Side-chain swaps in a minibinder against a PBS lyase HEAT-like repeat

The target was a PBS lyase HEAT-like repeat from Methanomicrobiales.

Target sequence: MPETHYKRLVSCDKAEKCSVALDLAKIGKPAYQYIVQSLADENEWVRMFMAEALGNIGDAQALPNLLPLLKDEDQMVRFMAAESLGNLGSKDAIPYLEEVCREDNCFVRVSAEEAIEKILK

Starting binder sequence: MSEEEKKKKLLEKVKELYKIKKKAEEEKDEKKMLEYYREFLRGMKELTETSPSAPAEFDEYRKKQ

This is the structural model for those sequences.
């Protein structure tokens, strides 16, 4: 089932990308490897929903996959990556989130600030 | 309500939430930015479930803003 959803995601047209990505994200942990692979999708909605899915799964192994998304070209992806890193709870993310706080726009910065607070609680 | 009418109402709701979020950014109201963005994401997911093609319509709206 997860493989079928992933194959649809990589082959569907632009109009269907969000719907297929949400279907993949709903599978959760059984789709983990496909969610990680989909972080490289050309569509920013796919990347954002996959980042959210990893945060919801909460597996600390996703840390190295989420960190590069803090530098994504799309601010929604950067926002969600920061939020998901906060959900993972790893203090290893803090130096990267602090860089976001110094260098990103106010929209992404508030997500990074909240993520740091969540990690340090 | 028809599926088309439901899609149109959800799309208008998501556009309105997007405007509120952008205004909160201009006012640097951080609490509202987080609150409205999360409502925006929930609305986008509902819109996507109602009409798989509707998010692309919203993307065209967003890019014009």
């Amino acid at each position: 089932m997860p493989e079928t959803h992933y194959k649809r995601l990589v082959s569907c047209d632009k109009a269907e990308k969000c719907s297929v990505a949400l279907d993949l994200a709903k599978i959760g942990k059984p789709a983990y490897q496909y969610i990680v692979q989909s972080l490289a999708d050309e569509n920013e909605w796919v990347r954002m929903f996959m980042a959210e899915a990893l945060g919801n799964i909460g597996d600390a192994q996703a840390l190295p996959n989420l960190l590069p998304l803090l530098k994504d070209e799309d601010q929604m992806v950067r926002f969600m990556a920061a939020e998901s890193l906060g959900n993972l709870g790893s203090k290893d993310a803090i130096p990267y989130l602090e860089e976001v706080c110094r260098e990103d726009n106010c929209f992404v910065r508030v997500s990074a600030e909240e993520a740091i607070e969540k990690i340090l609680k | 309500m028809s599926e088309e009418e439901k899609k149109k109402k959800l799309l208008e709701k998501v556009k309105e939430l997007y405007k509120i979020k952008k205004k909160a950014e201009e006012e640097k109201d951080e609490k509202k930015m987080l609150e409205y963005y999360r409502e925006f994401l929930r609305g986008m997911k509902e819109l996507t479930e109602t009409s798989p093609s509707a998010p692309a319509e919203f993307d065209e709206y967003r890019k014009k803003q």

All structures and effects on binding were predicted by computation, and none was measured experimentally.

1. When Y37R and F40Y were introduced into the starting design, the first baseline, predicted binding declined sharply. In binder helix 2, Y37 had rested against target F79 and F107, and F40 against target W45. The mutant could not be placed reliably on the target. A charged arginine probably suited the two phenylalanines poorly, although the added hydroxyl at position 40 may also have mattered. Neither swap was kept.

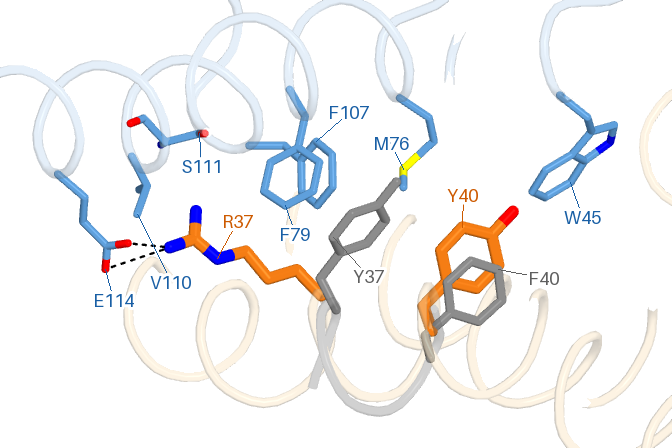
Y37R and F40Y near target W45, F79 and F107, with old side chains in gray, new ones in orange and target residues in blue. Each close-up shows one of several predicted models, with close polar atoms joined by dashes; the text follows the consensus of the predictions, so the two can differ.

2. For R38K with R62F, the prediction was essentially no change in binding. R38 in helix 2 had formed a salt bridge with target E114, whereas lysine only grazed target E83 and E114. In helix 3, F62 gave up the arginine's bridge to target E44 and found no stable partner. Neither bridge therefore appeared essential. The baseline was unchanged.

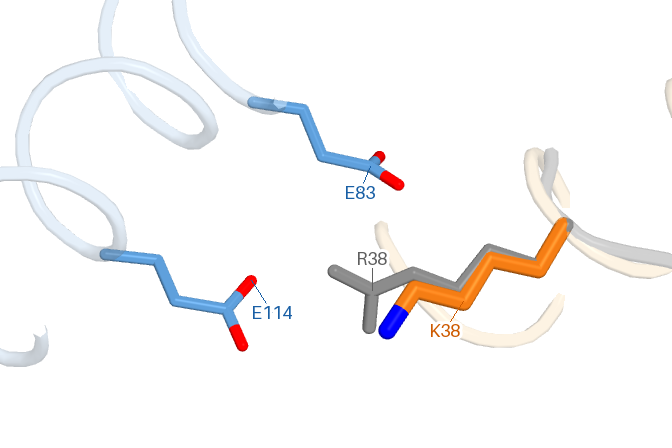
R38K beside target E83 and E114.

3. Carrying M33A and R38K, the binder was expected to attach less firmly, and the pair was dropped. M33 in helix 2 had lain against target C106, but the mutant had no dependable binding geometry. Because R38K had been tolerated in mutant 2, the loss of methionine's long nonpolar side chain was the likelier cause.

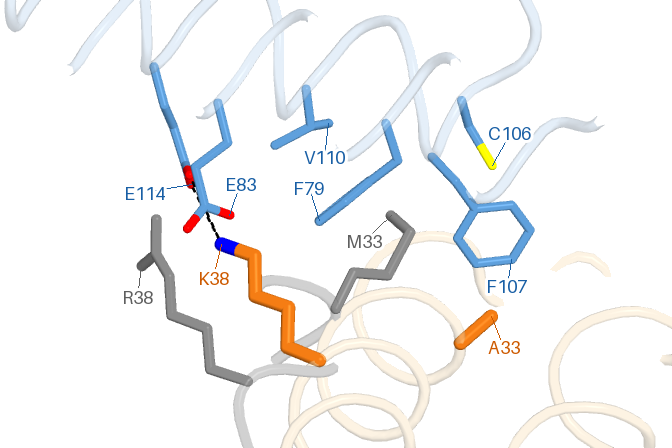
M33A and R38K with target E83, C106, V110 and E114.

4. The next pair was T50V and A56L, which greatly improved predicted binding. In helix 3, A56 had only brushed target A15, whereas the longer leucine settled against target K14. Nearby, binder S53 gained packing and a backbone-to-backbone hydrogen bond with target A15, and binder P55 reached target W45. Position 50 in helix 2 made no lasting contact in either form, so better seating of helix 3 was a plausible explanation, though an indirect role for valine remained possible. This mutant became the baseline.

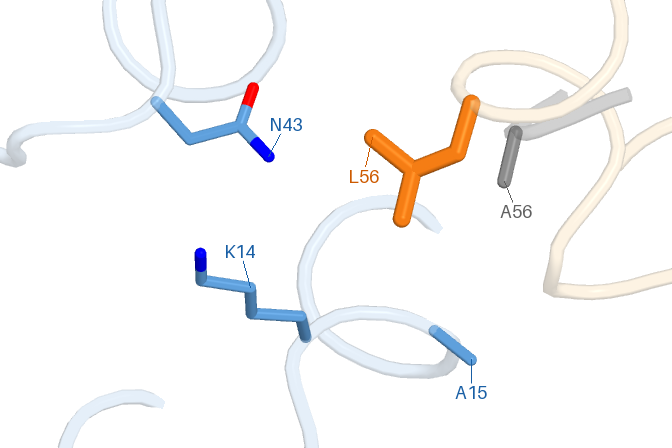
A56L beside target K14 and A15.

5. E25Q, Y37F and K45F together were strongly unfavorable for modelled binding and were discarded. E25 in helix 1 had only skimmed target C106 and F107, and Y37 had contacted target F79 and F107. K45 in helix 2 had lain along target L22 and F49 while pairing with target E52. Phenylalanine could not supply that salt bridge, but with no reliable placement of the mutant, the cause stayed uncertain.

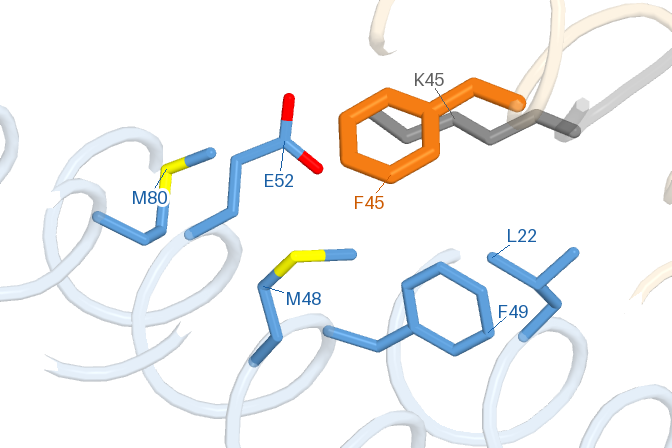
K45F among target L22, F49 and E52.

6. The mutant bearing E30G and F58P fell far short of the baseline in predicted binding and was not kept. Glycine in helix 2 retained little of the glutamate's contact with target V110, and proline in helix 3 lost a light touch on target W45. The binder shifted, separating its Y37 from target F79 and breaking the hydrogen bond from its S53 to target A15. Glycine and proline both tend to destabilize helices, which may have explained the movement.

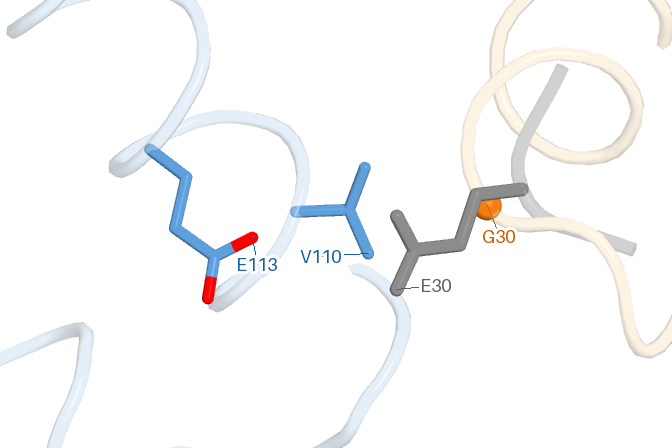
E30G near target V110 and E113.

7. When E30M and L56W were introduced, predicted binding held roughly steady. E30 had touched target V110 while lying near the like-charged target E113, and methionine contacted target C106 instead. Tryptophan at position 56 lost the leucine's contact with target K14. Relief of repulsion may have offset lost packing, or both effects may have been small. The baseline stood.

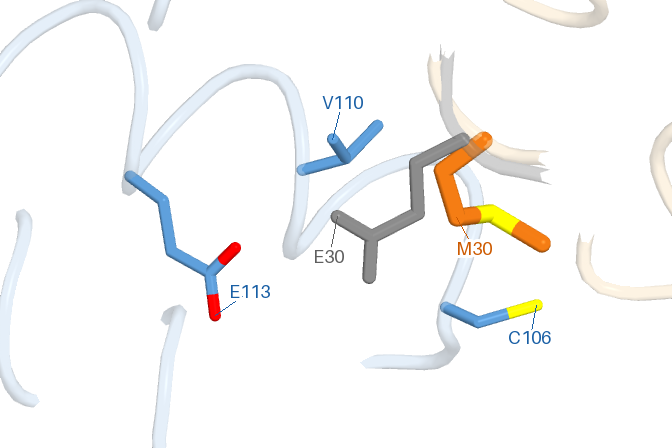
E30M with target C106, V110 and E113.

8. For K21L with Y61W, the prediction was reduced binding. K21 in helix 1 had leaned on target F107, which leucine did not steadily reach, and position 61 in helix 3 had no stable target partner before or after. Binder S53 also lost its packing and hydrogen bond with target A15. Either loss could have contributed, and both swaps were set aside.

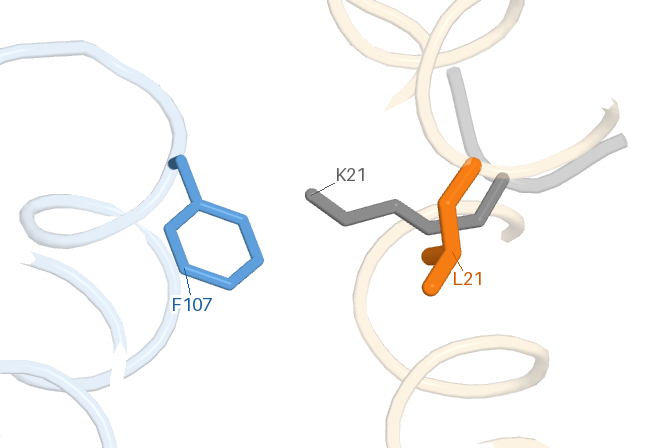
K21L beside target F107.

9. Carrying E25Y, K45F and P55M, the binder was expected to attach much less firmly. Y25 lay against target C106 and F107, and M55 in helix 3 preserved the proline's contacts with target C18 and W45. F45 touched target M48, F49 and E52, but it left target L22 and offered the glutamate no countercharge. As in mutant 5, removal of the lysine was a plausible but unisolated cause. No swap was retained.

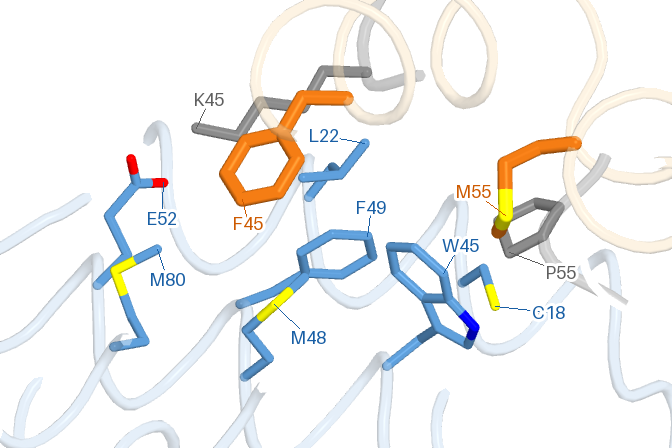
K45F and P55M with target C18, L22, W45, F49 and E52.

10. Next came K8E, K19E and M44I, which improved predicted binding and were all carried forward. Positions 8 and 19 in helix 1 made no persistent target contact with either charge, and isoleucine at position 44 in helix 2 met target W45 as methionine had. Binder L56 gained contact with target A15, while binder S53 lost its packing there and binder K21 left target F107. These contacts did not explain the gain.

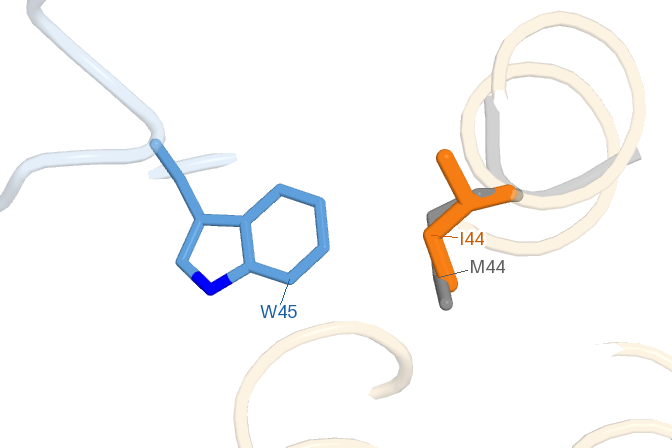
M44I beside target W45.

11. E25A with P55I was favorable for modelled binding, and the mutant became the baseline. Alanine gave up only a glancing contact with target Q75. Isoleucine kept the proline's contacts with target C18 and W45 and extended to target F49, although binder I44, T48 and P52 each lost some packing. A branched aliphatic side chain may have fitted this nonpolar patch better, but the two swaps were not tested separately.

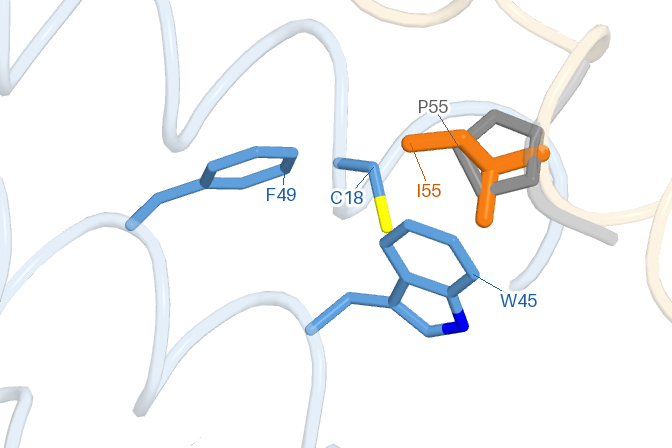
P55I among target C18, W45 and F49.

12. The binder with K45L and P52R greatly underperformed the baseline in predicted binding, and the pair was rejected. P52, in the loop before helix 3, had only grazed target A15, E16 and S19. No trustworthy arrangement of the complex emerged. Leucine could in principle have mimicked the lysine's nonpolar stem but not its bridge to target E52, again suggesting a need for the charge, though the new arginine could also have interfered.

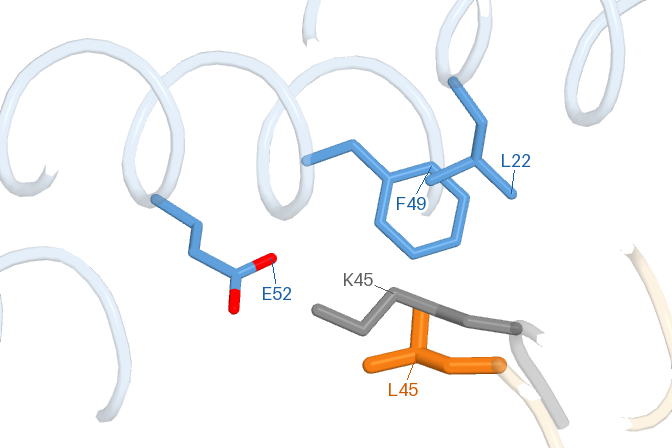
K45L with target L22, F49 and E52.

13. When L34V and I55V were introduced, computed binding stayed about level, and the baseline was retained. V34 in helix 2 kept the leucine's contacts with target F79 and V110. V55 still met target C18 and W45 but fell short of target F49. Both sites thus seemed to accept a smaller aliphatic residue, and reaching F49 was probably not the whole explanation for mutant 11.

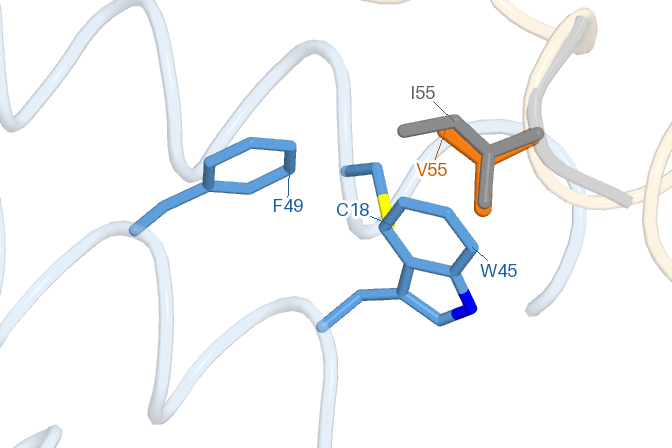
I55V with target C18, W45 and F49.

14. For E8K with Y37F, the prediction was little effect on binding, and neither swap was adopted. Position 8 still had no stable target contact. F37 remained against target F79 and F107 and also touched target M76, so the tyrosine hydroxyl appeared dispensable on this nonpolar surface. That made Y37F an unlikely source of the decline in mutant 5.

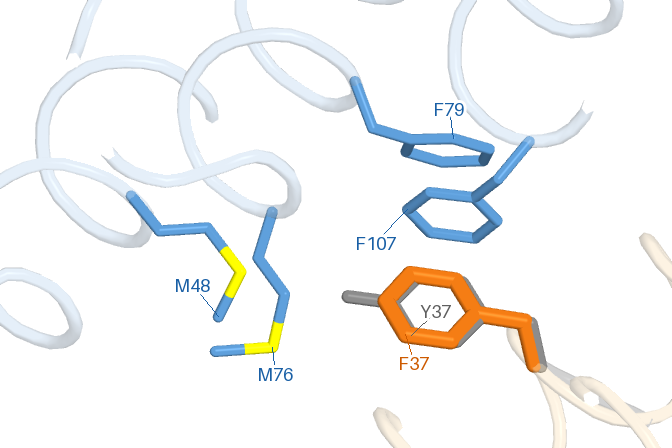
Y37F among target M76, F79 and F107.

15. Carrying E30R, L41I and D59N, the binder was expected to hold the target far less firmly. R30 formed salt bridges with target E114 and E117, while binder R38 lost its own bridge to E114. I41 in helix 2 contacted target M48 as leucine had. N59 in helix 3 avoided the aspartate's repulsion from target E44 and kept its hydrogen bond to target W45, but no longer lay against the ring. Apparently better charge pairing was thus not enough, and the swaps were dropped.

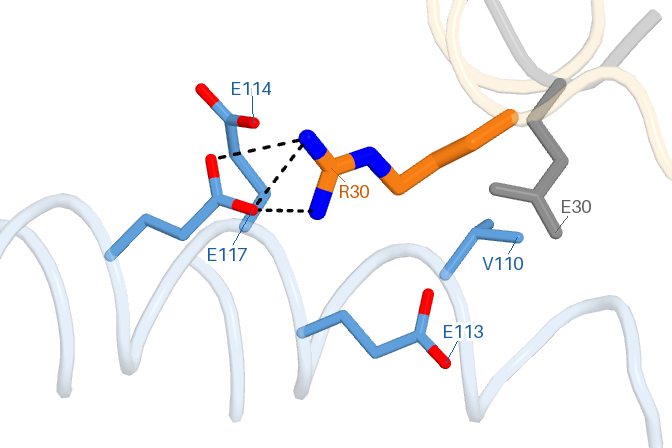
E30R near target V110, E113, E114 and E117.

16. Another pair was E30Q and D59P, which severely worsened predicted binding and was not kept. Glutamine preserved the contact with target V110 without placing a negative charge near target E113. Proline lost both the hydrogen bond and the packing with target W45, while binder F58 left that tryptophan and binder I55 left target F49. Disruption of helix 3 by proline seemed the likelier cause.

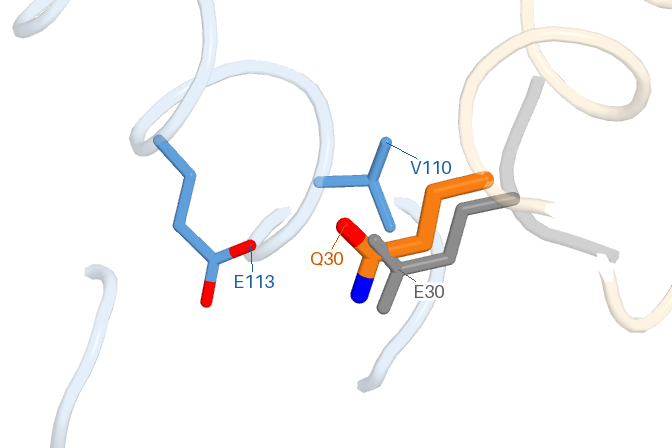
E30Q beside target V110 and E113.

17. Y37W with K45I was highly unfavorable for modelled binding, so the baseline stood. Tryptophan spread across target M48, M76, F79, M80 and F107, but binder L34 lost contact with F79, possibly through crowding. I45 maintained packing with target L22 and F49 without the bridge to target E52. Broader nonpolar contact apparently could not replace that charge pair, though the larger ring may have carried its own cost.

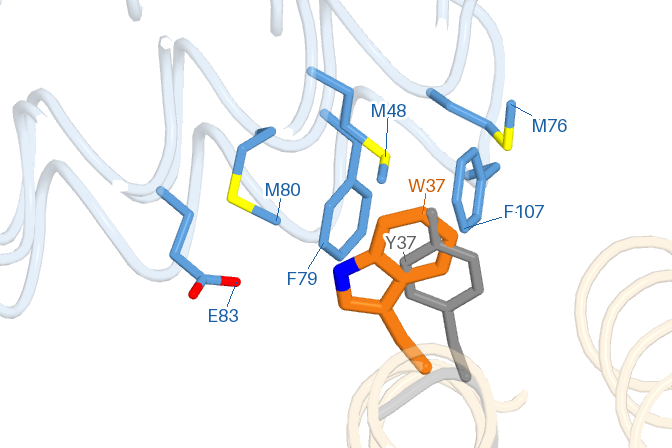
Y37W among target M48, M76, F79, M80 and F107.

18. The mutant bearing L34Y, L41I and L56G trailed the baseline widely in predicted binding and was discarded. Y34 kept the leucine's partners, added target S111 and E114, and hydrogen-bonded to target E83, while binder R38 lost its bridge to E114. G56 abandoned target K14 and A15 and may have loosened helix 3. I41 still met target M48, but it had also appeared in mutant 15, so a cost from its different branching could not be excluded.

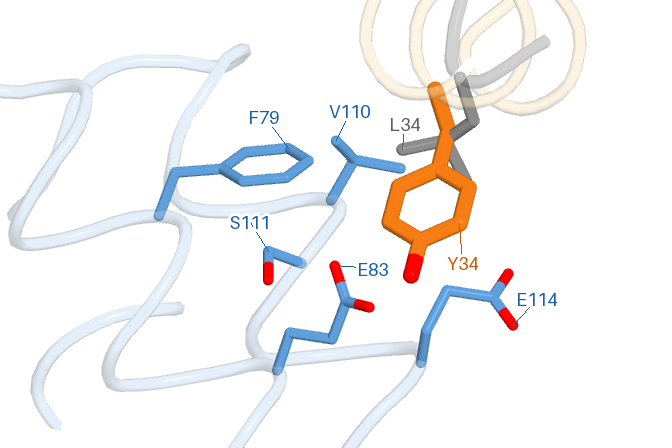
L34Y with target F79, E83, V110, S111 and E114.

The best design was mutant 11, which carried K8E, K19E, E25A, M44I, T50V, P55I and A56L. It was predicted to bind far better than the starting design, and its interface was modelled with confidence.

Final binder sequence: MSEEEKKEKLLEKVKELYEIKKKAAEEKDEKKMLEYYREFLRGIKELTEVSPSAILEFDEYRKKQ

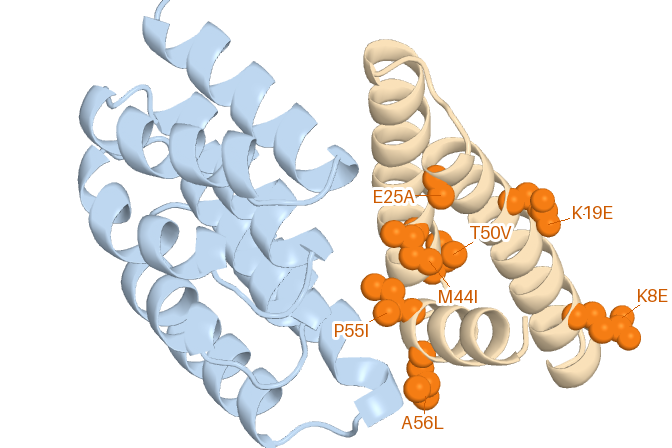
The whole final complex, with the target in pale blue, the binder in pale orange and side chains that differed from the start as orange spheres.

Overall, the predictions favored an interface carried by binder helices 2 and 3. In helix 2, they favored nonpolar residues facing target F79, F107 and V110: methionine at 33, leucine or valine at 34, and tyrosine or phenylalanine at 37. Binder F40 and L41 covered target W45 and M48, and binder T48 met target S19 and L22. The most consistent preference was for lysine at 45, with its stem against target L22 and F49 and its charge beside target E52. Every mutant with a nonpolar replacement there fared far worse, although each also carried other swaps. Binder E49 paired with target K26, and binder R38 with target E83 and E114, though lysine had been tolerated at 38.

In helix 3, the predictions favored isoleucine or valine at 55 against target C18 and W45, leucine at 56 against target K14 and A15, and retention of binder F58 and D59 around target W45. Judged from combined swaps, they argued against proline or glycine substitutions in the contacting helices, alanine at 33, arginine or possibly tryptophan at 37, possibly isoleucine at 41, and above all trading the charge at 45 for nonpolar packing.